A binder for this site on a thioredoxin family protein from Cyanophyceae had to meet two kinds of chemistry at once. Aromatic and aliphatic side chains offered greasy surface to cover, while nearby acids and backbone groups needed polar partners if they were to give up water.

Target sequence: MVLSVSERTFTKEVLESQVPVLVNFEAPWCGLCHIIKPLLLQFKSQCGEEIKLVEVNADDNFKLSTTYRLKTLPTLLLIQNGIVRKRLEGFRGREDFFAALSEIKDSYTNLPRTYNSTERRLKATTL

Starting binder, a 94-residue minibinder: MSEIEEILKELKEYIKEGGPEMFLSAGYSLLKFMKSKLKNKPEYSSKIKEIEKELDKIAKLINKEELSEEDEKTLEKQMKSAFKMLEEFAKIVQ

Predicted structure:
């Protein structure tokens, strides 16, 4: 289960975190959000304590959505020391999402890199 | 500006920019807020359900694997329709 974070807990759980936090903005009606959740759980299992994974329900926390200027769902923000380091959005499906997560894992853990048939490059935006 | 007016402003922007996911999130958020303000007034439950169904149509279209040009035009019409319903209801709530 992924820790659910709200506007009230965001500062403590995300901005003040001692490790990088991958923030998944999602919604119950969002089909792609449901498709990617097993991949997020696998990612968390692989990263251990090196990266914290949280989710935010965009319908219940709309001020966070506007603060981070979300355009699509799901949107993933990698936040470290209170700063957005990577912004991952505009996913079309499972494969480009998996590739994005694999790149984060390789950058922030010492786990062996896994080659796969997907060569799609992650476009990172620093805000 | 009230919280209702703030969200209505964002809904307008999402229609203009073509942001249906964020429109839908803002729409559900606004409806939940207004529903909470009316919890002691059951005469509005039918209208709330009507708006909810209109938002659900948008959700269904967003979740298609591929959106045709026709689907995108339908989506824009549905967003404008839902916005009008939310805007009208907001006048009653406020």
């Amino acid at each position: 289960m992924v820790l659910s974070v709200s506007e009230r807990t965001f500062t403590k759980e995300v901005l003040e975190s001692q490790v990088p936090v991958l923030v998944n903005f999602e919604a119950p009606w969002c089909g792609l959000c449901h498709i990617i959740k097993p991949l997020l759980l696998q990612f968390k299992s692989q990263c251990g304590e090196e990266i914290k994974l949280v989710e935010v329900n965009a319908d219940d926390n709309f001020k966070l959505s506007t603060t981070y200027r979300l355009k699509t769902l799901p949107t993933l923000l990698l936040i470290q020391n209170g700063i957005v380091r990577k912004r991952l959005e505009g996913f079309r499906g499972r494969e480009d999402f998996f590739a994005a997560l694999s790149e984060i894992k390789d950058s922030y853990t010492n786990l062996p890199r896994t080659y796969n048939s997907t060569e799609r490059r992650l476009k990172a935006t620093t805000l | 500006m009230s919280e209702i007016e703030e969200i209505l402003k964002e809904l307008k922007e999402y229609i203009k920019e073509g942001g249906p996911e964020m429109f839908l999130s803002a729409g559900y958020s606004l409806l939940k807020f207004m529903k909470s303000k009316l919890k002691n007034k059951p005469e509005y439950s039918s209208k709330i359900k009507e708006i909810e169904k209109e938002l659900d149509k948008i959700a269904k279209l967003i979740n298609k694997e591929e959106l045709s040009e026709e689907d995108e035009k339908t989506l824009e019409k549905q967003m404008k329709s839902a916005f009008k319903m939310l805007e009208e209801f907001a006048k009653i709530v406020q």

All the structures and binding outcomes here were computed predictions, not laboratory measurements.

The target presented W29 and the stretch from L70 to P74 in loops, and A58, D59, D60, F62 and T66 in helices. The binder faced them mainly with helix 2, flanked by helices 1 and 3. Each design was made from, and compared with, the best sequence so far, called the parent sequence. Below, residues belong to the binder unless marked as the target's.

The first design combined S25D and A59G. In helix 2, S25 had hydrogen-bonded to target D59 and the backbone of target A58 and D59; A59, in helix 3, had only grazed target W29. The calculation strongly disfavored the pair and found no reliable binding arrangement. An acid beside target D59 was probably repelled, though glycine may also have loosened helix 3.

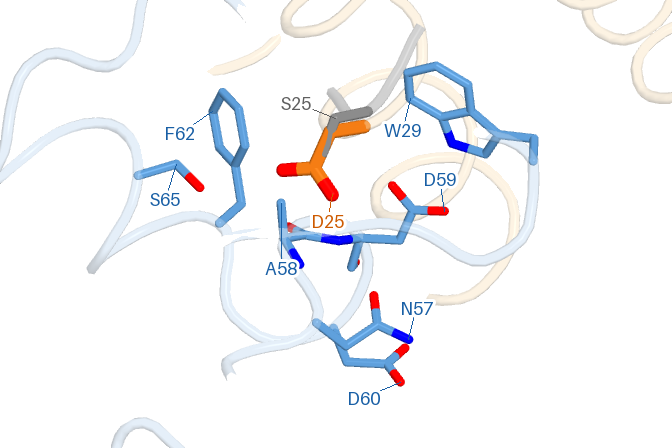
S25D overlaid on the parent's pose near target A58 and D59, with the old side chain gray, the new one orange and target residues blue. The close-ups each come from a single predicted structure, whose polar contacts are dashed; the discussion ignores those that don't recur across predictions.

S25H and S29H replaced two helix 2 serines, both hydrogen-bonded to the backbone of target D59. This design was far less likely to bind, by the model, and could not be placed with confidence. Two rings may have been too bulky for so close an approach.

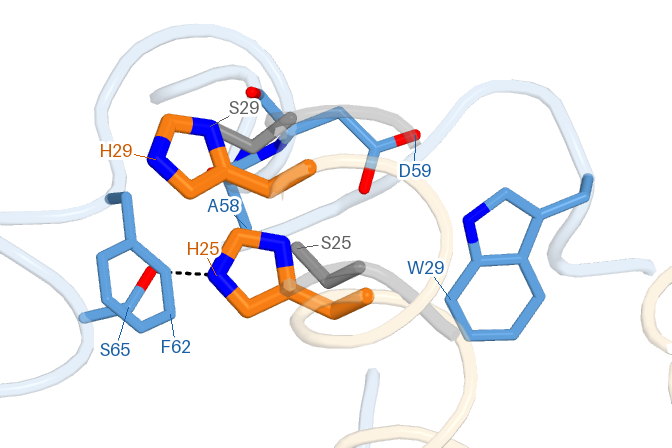
S25H and S29H with target A58, D59 and F62.

S29I changed just one of those serines, removing its hydroxyl from beside the backbone of target D59. The result was a poorer predicted binder. Isoleucine lay against target D59 and F62, but Y14 lost touch with target F62 and Y28 with target D59. Added nonpolar contact apparently did not repay the loss of a small hydrogen-bonding side chain.

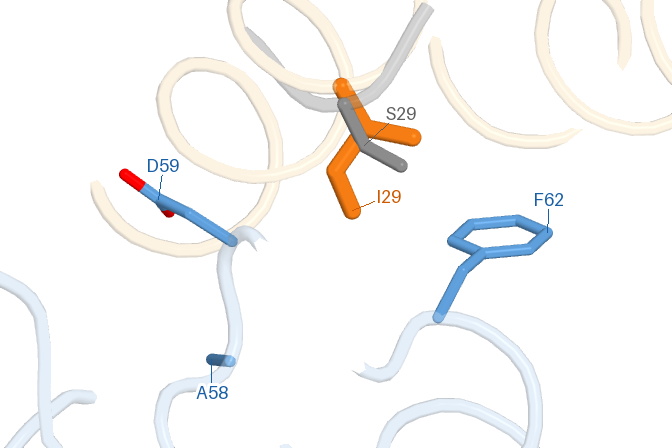
S29I beside target A58, D59 and F62.

Next came E10I with M22E. E10, in helix 1, had rested on target F62 and T66, and M22, in helix 2, on target L70, K71 and L73. Together the substitutions were predicted to destabilize the complex severely, leaving no trustworthy pose. Putting a charge among leucines was a plausible cause, although E10I could have contributed.

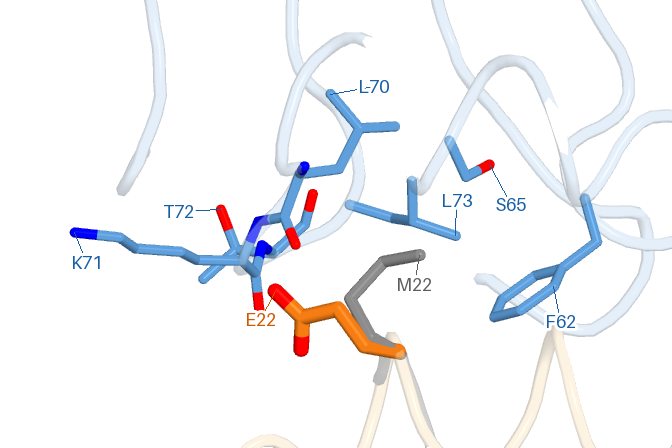
M22E overlaid on the parent's pose near target L70, K71 and L73.

A26G and N63S shortened two side chains: A26 in helix 2 had touched target F62, and N63 in helix 3 had hydrogen-bonded to the backbone of target W29 and G31. The calculation heavily disfavored this design. Neither new residue kept a steady contact, the binder shifted, and S25 lost its bonds to the target backbone. Either shortening may have removed a support that held the binder in register.

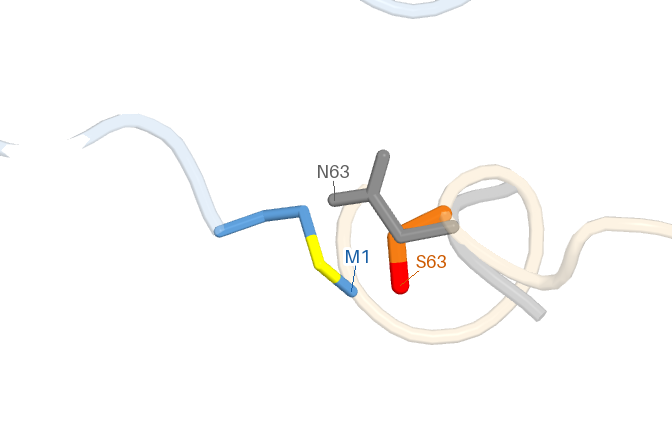
N63S near target M1, with the parent binder overlaid on the variant's pose.

Y28H exchanged a helix 2 tyrosine that had leaned on target W29 and D59. It was predicted to stabilize the complex, and this design became the parent sequence. Histidine kept only the contact with target D59, while I62 now reached target W29 and S29 reached target F62. The smaller ring perhaps let its neighbors settle closer.

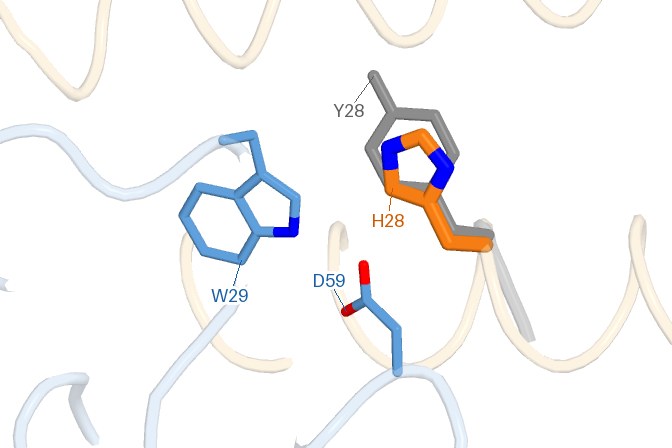
Y28H with target W29 and D59.

G19T and E21R followed. G19, in the loop before helix 2, had made no lasting contact, while E21 had lain against target W29 and T72. The design was more likely to bind, by the model, and both substitutions joined Y28H in the parent sequence.

T19 met target K71, and R21 stayed on target W29 while hydrogen-bonding to the backbone of target L73. E17 gained a salt bridge to target K71 and M22 reached target T72, though Y14 and S29 left target F62. A firmer hold on the target loop probably explained the gain, which could not be assigned to either substitution alone.

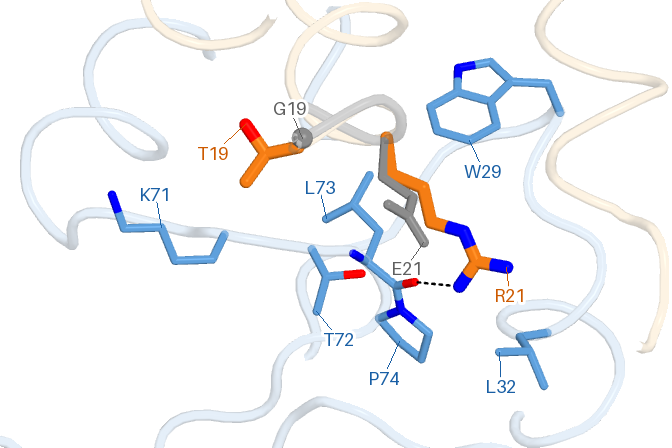
E21R and G19T with target W29, K71, T72 and L73.

R21L and S29N altered the residues bonded to the backbone of target L73 and D59, respectively. A much poorer predicted binder resulted. L21 touched target W29 and T72 but could not make arginine's hydrogen bond. N29 kept its bond and pressed on target D59 and F62. The lost bond, extra bulk at position 29, or both may have been responsible.

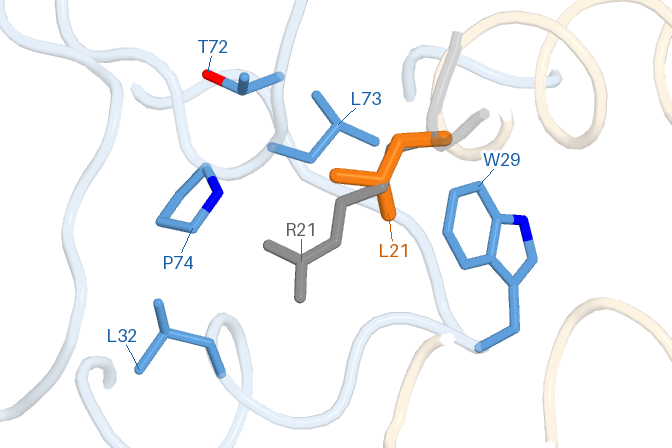
R21L with target W29, T72 and L73.

K32E reversed the charge of a helix 2 lysine that had formed a salt bridge with target D60. It was predicted to destabilize the complex greatly. The binder took a different pose, with E32 making no stable contact, presumably because attraction to the target's acids had become repulsion.

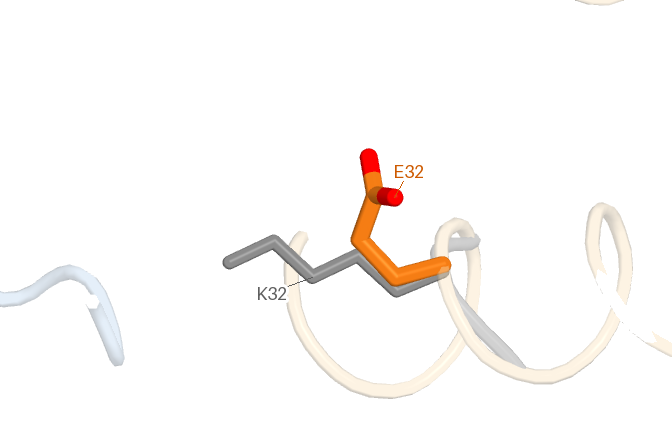
K32E, with the parent binder overlaid on the variant's pose and no target residue close enough to draw.

L24V trimmed a helix 2 leucine resting on target W29. The calculation was essentially indifferent, and the parent sequence was retained. Valine still touched that tryptophan, now joined by A59, suggesting that a smaller hydrocarbon could do the same job.

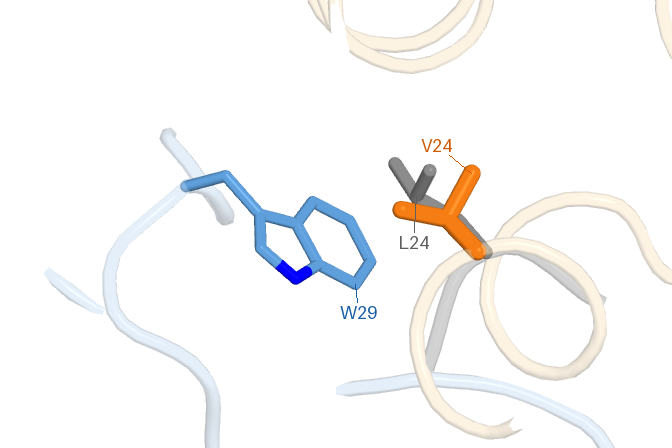
L24V beside target W29.

M22Q replaced the methionine lying along target L70, K71, T72 and L73. By the model, this design was far less likely to bind, and no dependable pose emerged. Glutamine is similar in length but polar, so this result, like the earlier one involving M22E, pointed to a need for hydrophobic character.

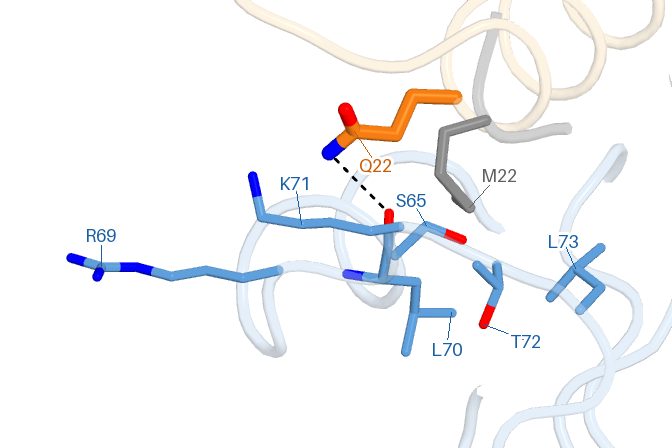
M22Q with target L70, K71, T72 and L73.

I7M and L24H changed a helix 1 contact with target F62 and a helix 2 contact with target W29. The pair was strongly disfavored by the calculation. Yet both contacts survived, and H24 even added a hydrogen bond to target W29. The contacts did not explain this result.

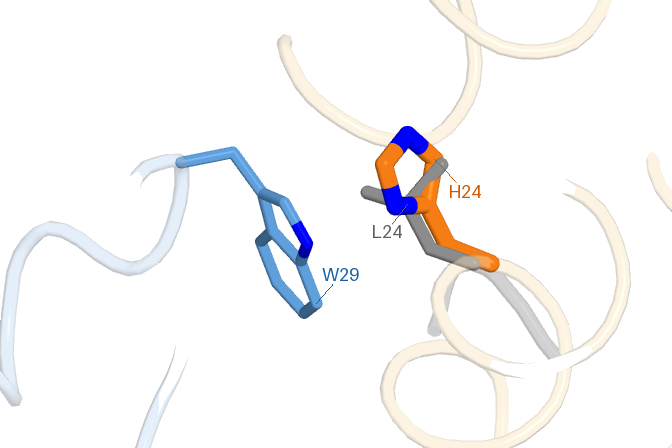
L24H beside target W29.

K64S changed a loop lysine with no persistent target contact. It was about as good a predicted binder as the parent sequence, which stayed in place. Serine likewise made no steady contact, so the position probably lay outside the interface.

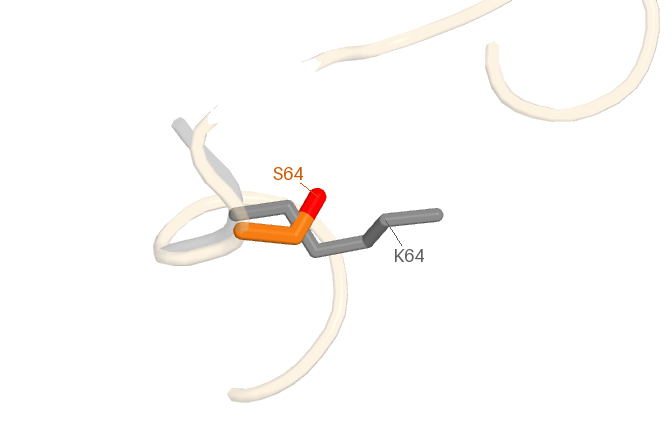
K64S, with no target residue close enough to draw.

E10D and N63E came together. E10 had touched target F62 and T66, and N63 had bonded to the backbone of target W29 and G31. The model judged this design less likely to bind. D10 kept only target F62, and E63 only target G31. Y14, S25 and S29 gained contact with target F62, but I7 lost it, and both the E17 salt bridge and the S25 bond to the backbone of target D59 disappeared. The polar losses may have outweighed the new packing.

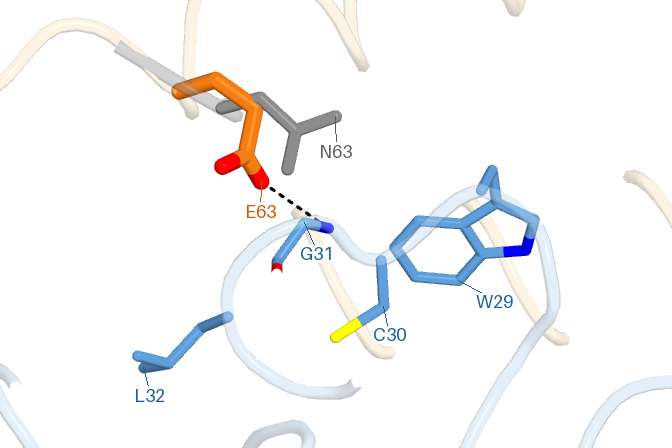
N63E with target W29, C30 and G31.

R21E and N63D put acids in place of residues bonded to the target backbone, R21 at target L73 and N63 at target W29 and G31. The calculation disfavored them by a wide margin. E21 touched target W29, T72 and L73 without a hydrogen bond, D63 bonded only to target G31, and S25 lost its bonds to target D59. Carboxylates cannot normally donate hydrogen bonds to backbone carbonyls, which may have mattered at either position.

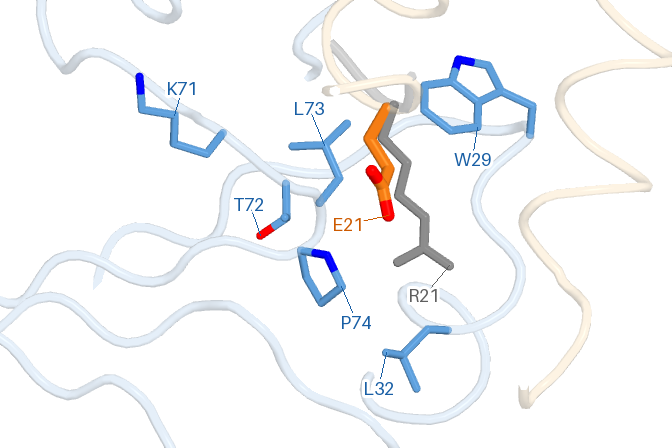
R21E with target W29, T72 and L73.

E10L and I62Y replaced the glutamate on target F62 and T66 and the helix 3 isoleucine on target W29. This was a far poorer predicted binder. L10 retained only target F62, Y62 had no steady contact, and S25 lost its bond to the backbone of target D59. Tyrosine may have fitted badly, though the effects of the two substitutions were not separated.

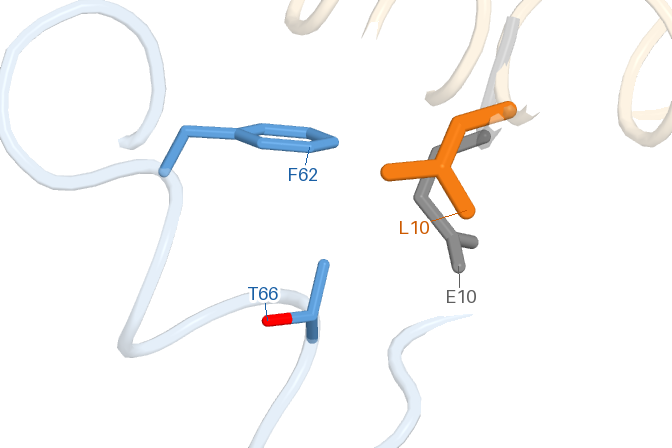
E10L with target F62 and T66.

The best design overall carried G19T, E21R and Y28H. It was a far better predicted binder than the starting sequence, with a confidently modelled interface.

Final sequence: MSEIEEILKELKEYIKEGTPRMFLSAGHSLLKFMKSKLKNKPEYSSKIKEIEKELDKIAKLINKEELSEEDEKTLEKQMKSAFKMLEEFAKIVQ

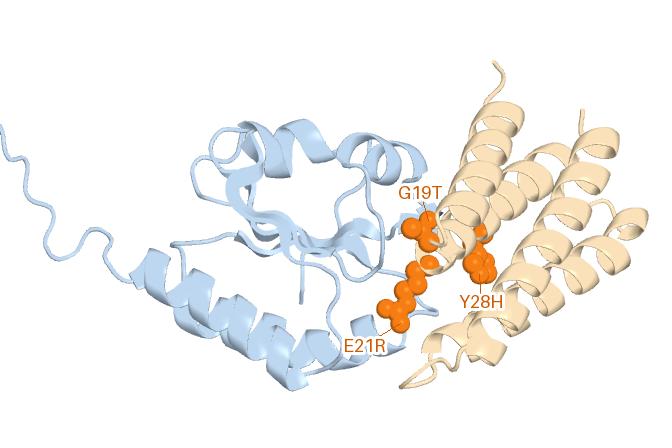
The whole final complex, with the target pale blue, the binder pale orange and side chains differing from the start as orange spheres.

For this target, the predictions favored a binder whose helix 2 combined hydrophobic M22 on the target's L70–L73 loop, small hydrogen-bonding serines at 25 and 29 beside target D59, and positive K32 opposite target D60. They preferred histidine to tyrosine at 28, and favored T19 and R21 as a pair along the target loop. Around target W29, leucine or valine served at 24, alongside I62 and the backbone-bonding amide of N63, while I7, E10 and A26 covered target F62.

The clearest things to avoid were a polar side chain at 22, an acid at 32 and a bulky hydrocarbon at 29. Acids at 21, 25 or 63 and replacements for E10 were also disfavored, though those substitutions were only tried in pairs. Across the series, the predictions favored preserving hydrogen bonds to the target backbone over simply adding contacts.